Scientist: The target is bacterial 6-carboxy-5,6,7,8-tetrahydropterin synthase: MAKHPLTRIEISKEYLNFSAGHFTIFSSVARENLHGHNFRVRCAVTAGIGADGMTFDYVVLKRVLRELCDALDERMLLPELSPYLRIERGDGMVFACFDRERIPFLERDVLLLPLRNVTIEELAELLLARLRDRPELIGADVRGIELGVSSGLGQWAYSTWESE

The starting design is an 84-residue minibinder: SKEEKEIRRLRKRVEAALKYTQELAEETRAKLPKYAKEVAEAEAYVKKGMAFLKANKKVPLKTLKEMFEVLRPIIKFFQKALSQ

Where does it sit?

Colleague: Binder helices 1 and 3 face the target's stretch from Arg132 to Asp141, where nonpolar Pro135 and Ile138 lie among charged residues, and a loop carrying Asp52, Met54 and Asp57. All structures and binding changes here are computed, not measured.

Scientist: Call the best design so far the template. What does Y20H do?

Colleague: This variant is predicted to bind worse. Tyr20, on helix 1, rests against the target's Pro135 and Glu136. The smaller histidine ring may cover them less well, but no reliable pose emerges to show that.

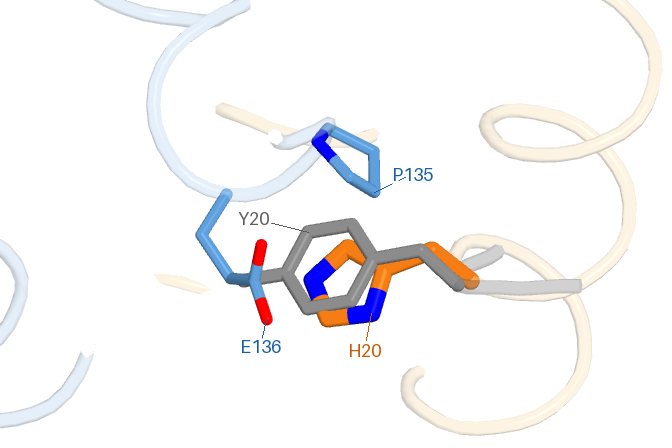
Y20H near target Pro135 and Glu136, with the old side chain gray, the new one orange and target residues blue. Dashes in these pictures mark polar contacts in a single prediction; a bond that most other predictions lack is treated as absent in the text.

Scientist: And K80F, on helix 3?

Colleague: Predicted binding is about the same, so the template stays. Lysine and phenylalanine both lie against the target's Met54, and the ring apparently adds little.

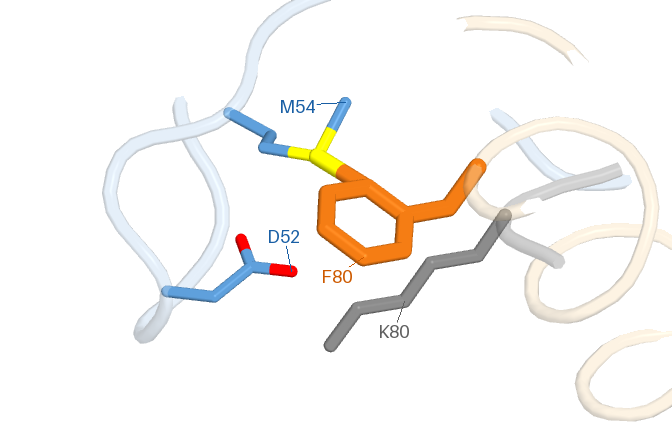
K80F beside target Asp52 and Met54.

Scientist: What about R13K, on helix 1?

Colleague: The prediction hardly moves, and Arg13 stays. Both side chains are positive, and both only graze the target's Arg132 and Asp133.

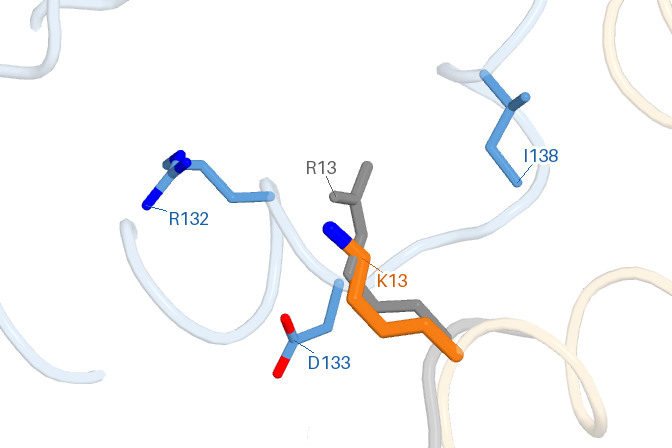
R13K with target Arg132, Asp133 and Ile138.

Scientist: How does S83Q fare?

Colleague: It is predicted to bind about as well, and is not kept. Near the end of helix 3, glutamine settles against the target's Asp57, which serine scarcely reaches, so a closer contact need not bring a gain.

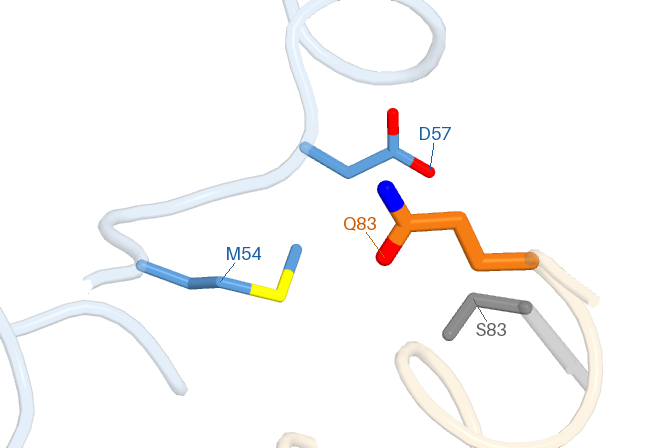
S83Q near target Met54 and Asp57.

Scientist: What happens with F68K?

Colleague: That variant is predicted to bind better and becomes the template. Phe68, on helix 3, presses against the target's Ile138, whereas lysine only brushes it. The reduced contact doesn't explain the gain.

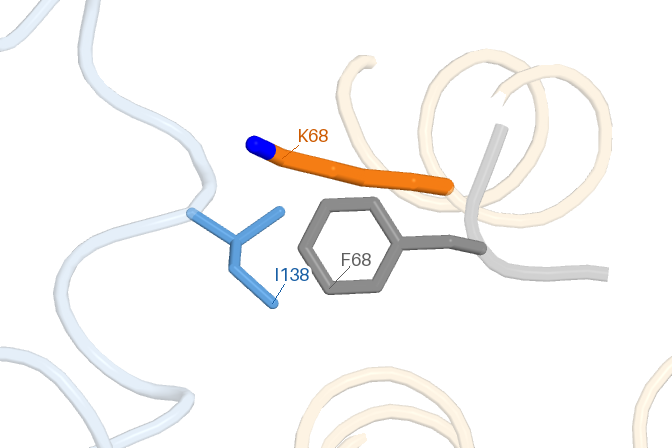
F68K beside target Ile138.

Scientist: And R13I+Y20E?

Colleague: The pair is predicted to bind worse. In this template, Arg13 hydrogen-bonds to the backbone of target Arg132; isoleucine instead lies against target Asp133 and Ile138. Glu20 still meets target Pro135 but brings negative charge close to Glu136. Binder Lys80 also trades a salt bridge with target Asp52 for contact with Met54. Repulsion is a plausible cause, though neither substitution is isolated.

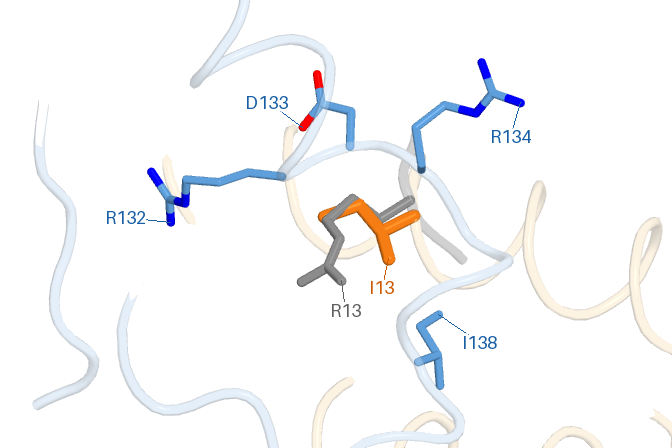
R13I with target Arg132, Asp133, Arg134 and Ile138.

Scientist: What about Q79V+K80F, both on helix 3?

Colleague: Predicted binding is worse. Gln79 hydrogen-bonds to the backbone of target Glu136, while valine cannot and merely skims target Asp57 and Val60. Phe80 meets target Met54 but gives up the salt bridge to Asp52, which binder Lys76 takes over. Either substitution could be responsible.

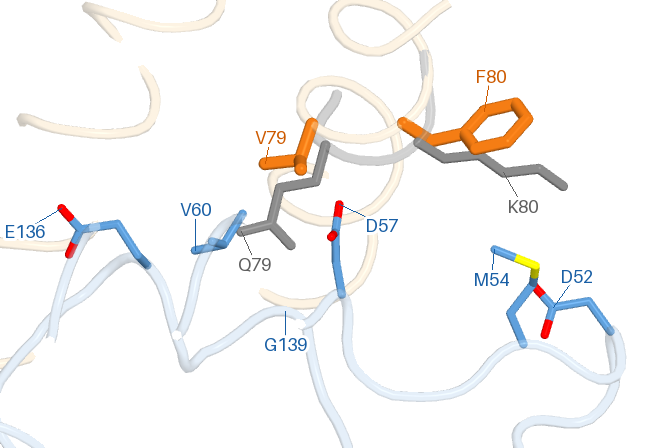
Q79V+K80F with target Asp52, Met54, Asp57, Val60 and Glu136.

Scientist: How does R13E+Q79Y do?

Colleague: It is predicted to bind far worse. It replaces the side chains that hydrogen-bond to the target backbone at Arg132 and Glu136. The variant can't be placed reliably, so its contacts are unknown.

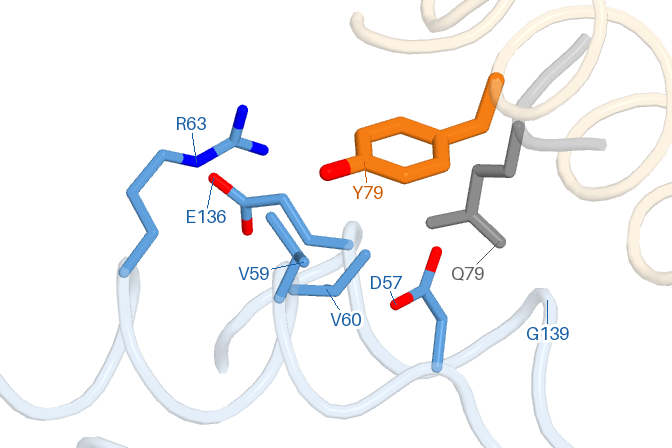
Q79Y among target Asp57, Val59, Val60, Arg63, Glu136 and Gly139.

Scientist: And Q79L alone?

Colleague: This one is predicted to bind worse. Leucine is close to glutamine in size but only grazes target Glu136, which suggests that the amide's hydrogen bond matters. Binder Arg13 also comes near the like-charged target Arg132.

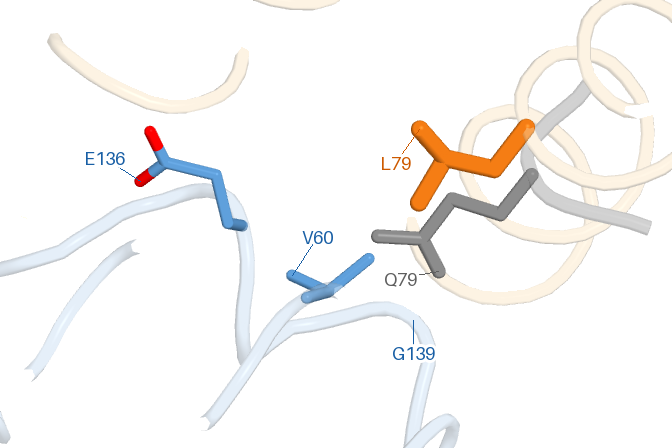
Q79L near target Val60, Glu136 and Gly139.

Scientist: What does R13L do?

Colleague: It is predicted to bind far better, and joins F68K in the template. Leucine gives up the backbone hydrogen bond to target Arg132 and nestles against Asp133, Pro135 and Ile138. It probably covers that partly nonpolar patch without bringing positive charge near Arg132. Isoleucine reaches the patch too, so Y20E may mask a benefit in the earlier pair.

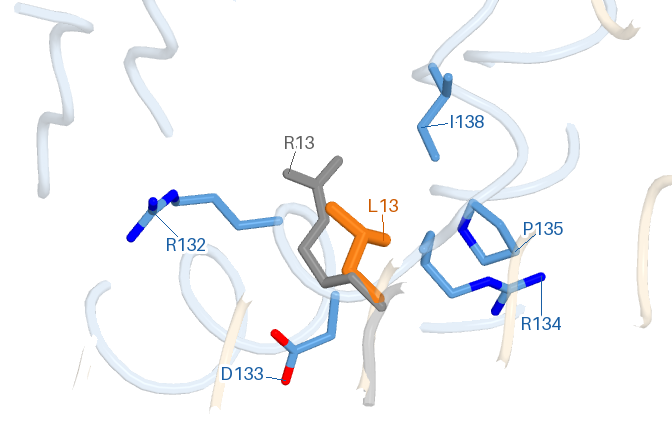
R13L with target Arg132, Asp133, Pro135 and Ile138.

Scientist: What about A17G+K65N?

Colleague: Predicted binding is better, and both substitutions carry forward. On helix 1, Gly17 touches target Pro135 and Ile138 only lightly, as alanine does. Position 65, on helix 3, has no lasting target contact either way. Elsewhere, binder Arg9 gains a hydrogen bond to the backbone of target Arg132, and binder Lys68 eases off target Ile138. The local contacts don't explain the gain, and neither substitution can be credited alone.

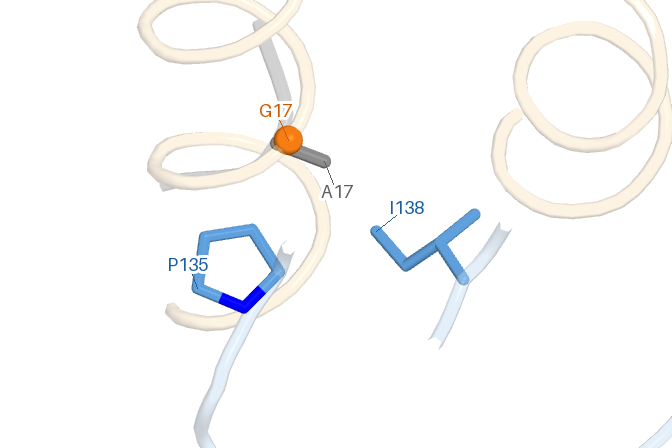
A17G beside target Pro135 and Ile138.

Scientist: And E6L+I75L?

Colleague: This variant is predicted to bind worse. Position 6, on helix 1, loses a faint contact with target Arg132. On helix 3, Ile75 covers target Ile138 and Gly139, but leucine keeps only Ile138. Binder Arg9 loses its backbone hydrogen bond, and binder Arg72 its close fit against target Asp141. Isoleucine's branching may fit better, though the pair leaves that open.

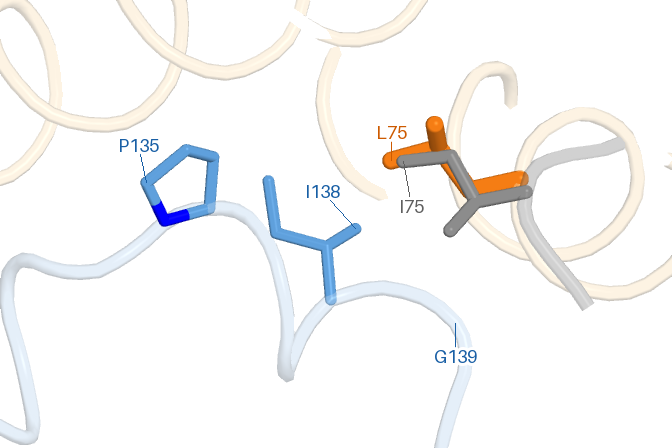
I75L with target Pro135, Ile138 and Gly139.

Scientist: How does L13V+G17Y fare?

Colleague: Far worse binding is predicted. The shorter Val13 keeps target Asp133 but loses Ile138, while Tyr17 lies on target Pro135 and Ile138. The binder shifts: its Arg9 loses the backbone bond and its Ala16 leaves target Pro135, although new contacts form with target Leu81 and Gly139. The bulky ring may push helix 1 out of place.

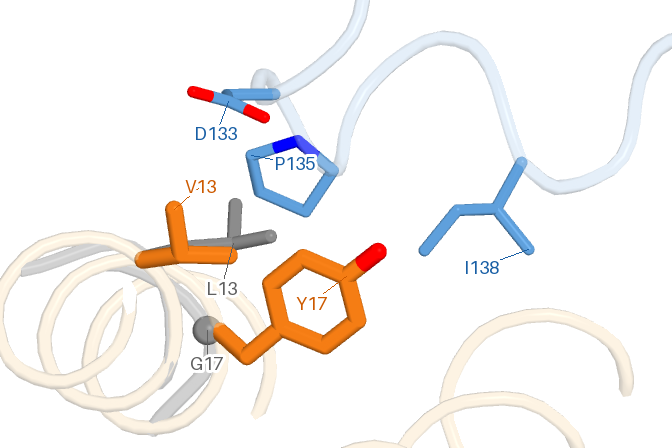
L13V+G17Y near target Asp133, Pro135 and Ile138, with the old binder laid onto the new pose.

Scientist: What about L71A, on helix 3?

Colleague: Predicted binding is essentially unchanged, and Leu71 stays. Either side chain only brushes target Ile138, and with alanine, binder Lys68 settles against that residue. Position 71 seems peripheral.

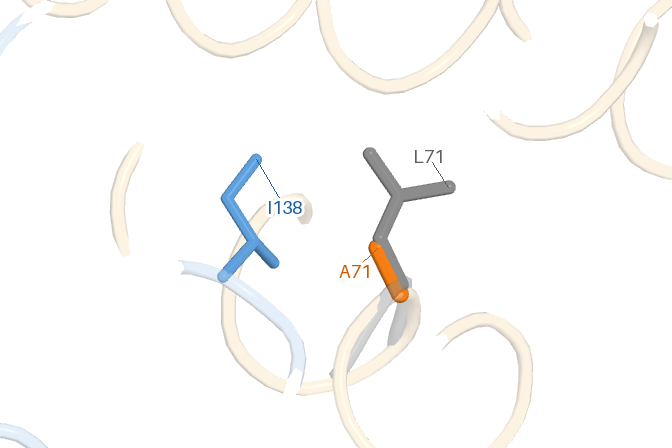
L71A beside target Ile138.

Scientist: And R72F+I75T?

Colleague: Together they are predicted to bind far worse. Arg72 runs along target Ile138 through Asp141, hydrogen-bonding to the backbone of Ile138 and Ala140 and forming a salt bridge with Asp141. Phenylalanine keeps much of the surface contact but none of those polar links. Thr75 only skims target Glu136 and Ile138. Binder Lys68 and Leu71 close in on target Ile138, apparently without compensating.

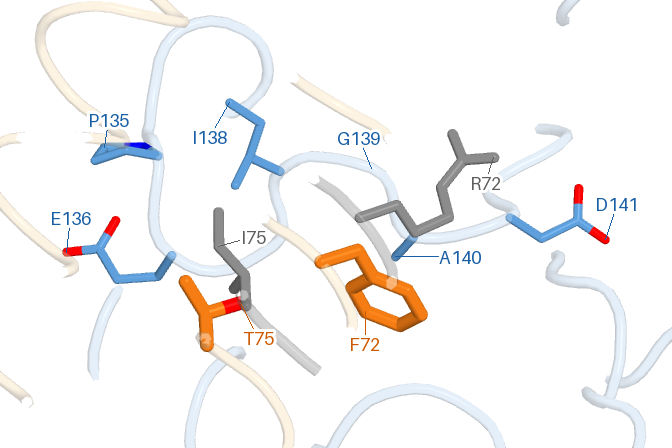
R72F+I75T with target Glu136, Ile138, Gly139, Ala140 and Asp141.

Scientist: Which design is best overall?

Colleague: The one carrying R13L+A17G+K65N+F68K, which is predicted to bind far better than the start, with a confidently modelled interface: SKEEKEIRRLRKLVEAGLKYTQELAEETRAKLPKYAKEVAEAEAYVKKGMAFLKANKKVPLKTLNEMKEVLRPIIKFFQKALSQ

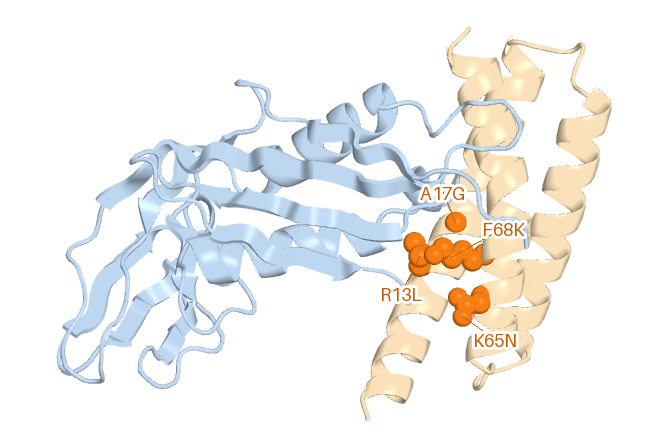
The final complex, with the target pale blue, the binder pale orange and side chains that differ from the start as orange spheres.

Scientist: So what does this target want from a binder?

Colleague: The predictions favor covering target Pro135 and Ile138 with largely nonpolar side chains: the binder's Leu13, Ala16, Tyr20 and Ile75. Around these they favor polar ones, with binder Arg9, Arg72 and Gln79 bonding to the target backbone, and Arg9, Arg72 and Lys76 pairing with target Asp133, Asp141 and Asp52, respectively. They also prefer lysine to phenylalanine at binder position 68, and Gly17 with Asn65 as a pair.

On the binder, they disfavor histidine at 20 and leucine at 79. Paired substitutions warn, less directly, against acidic residues at 13 or 20, bulk at 17, and replacing Arg72 or Ile75.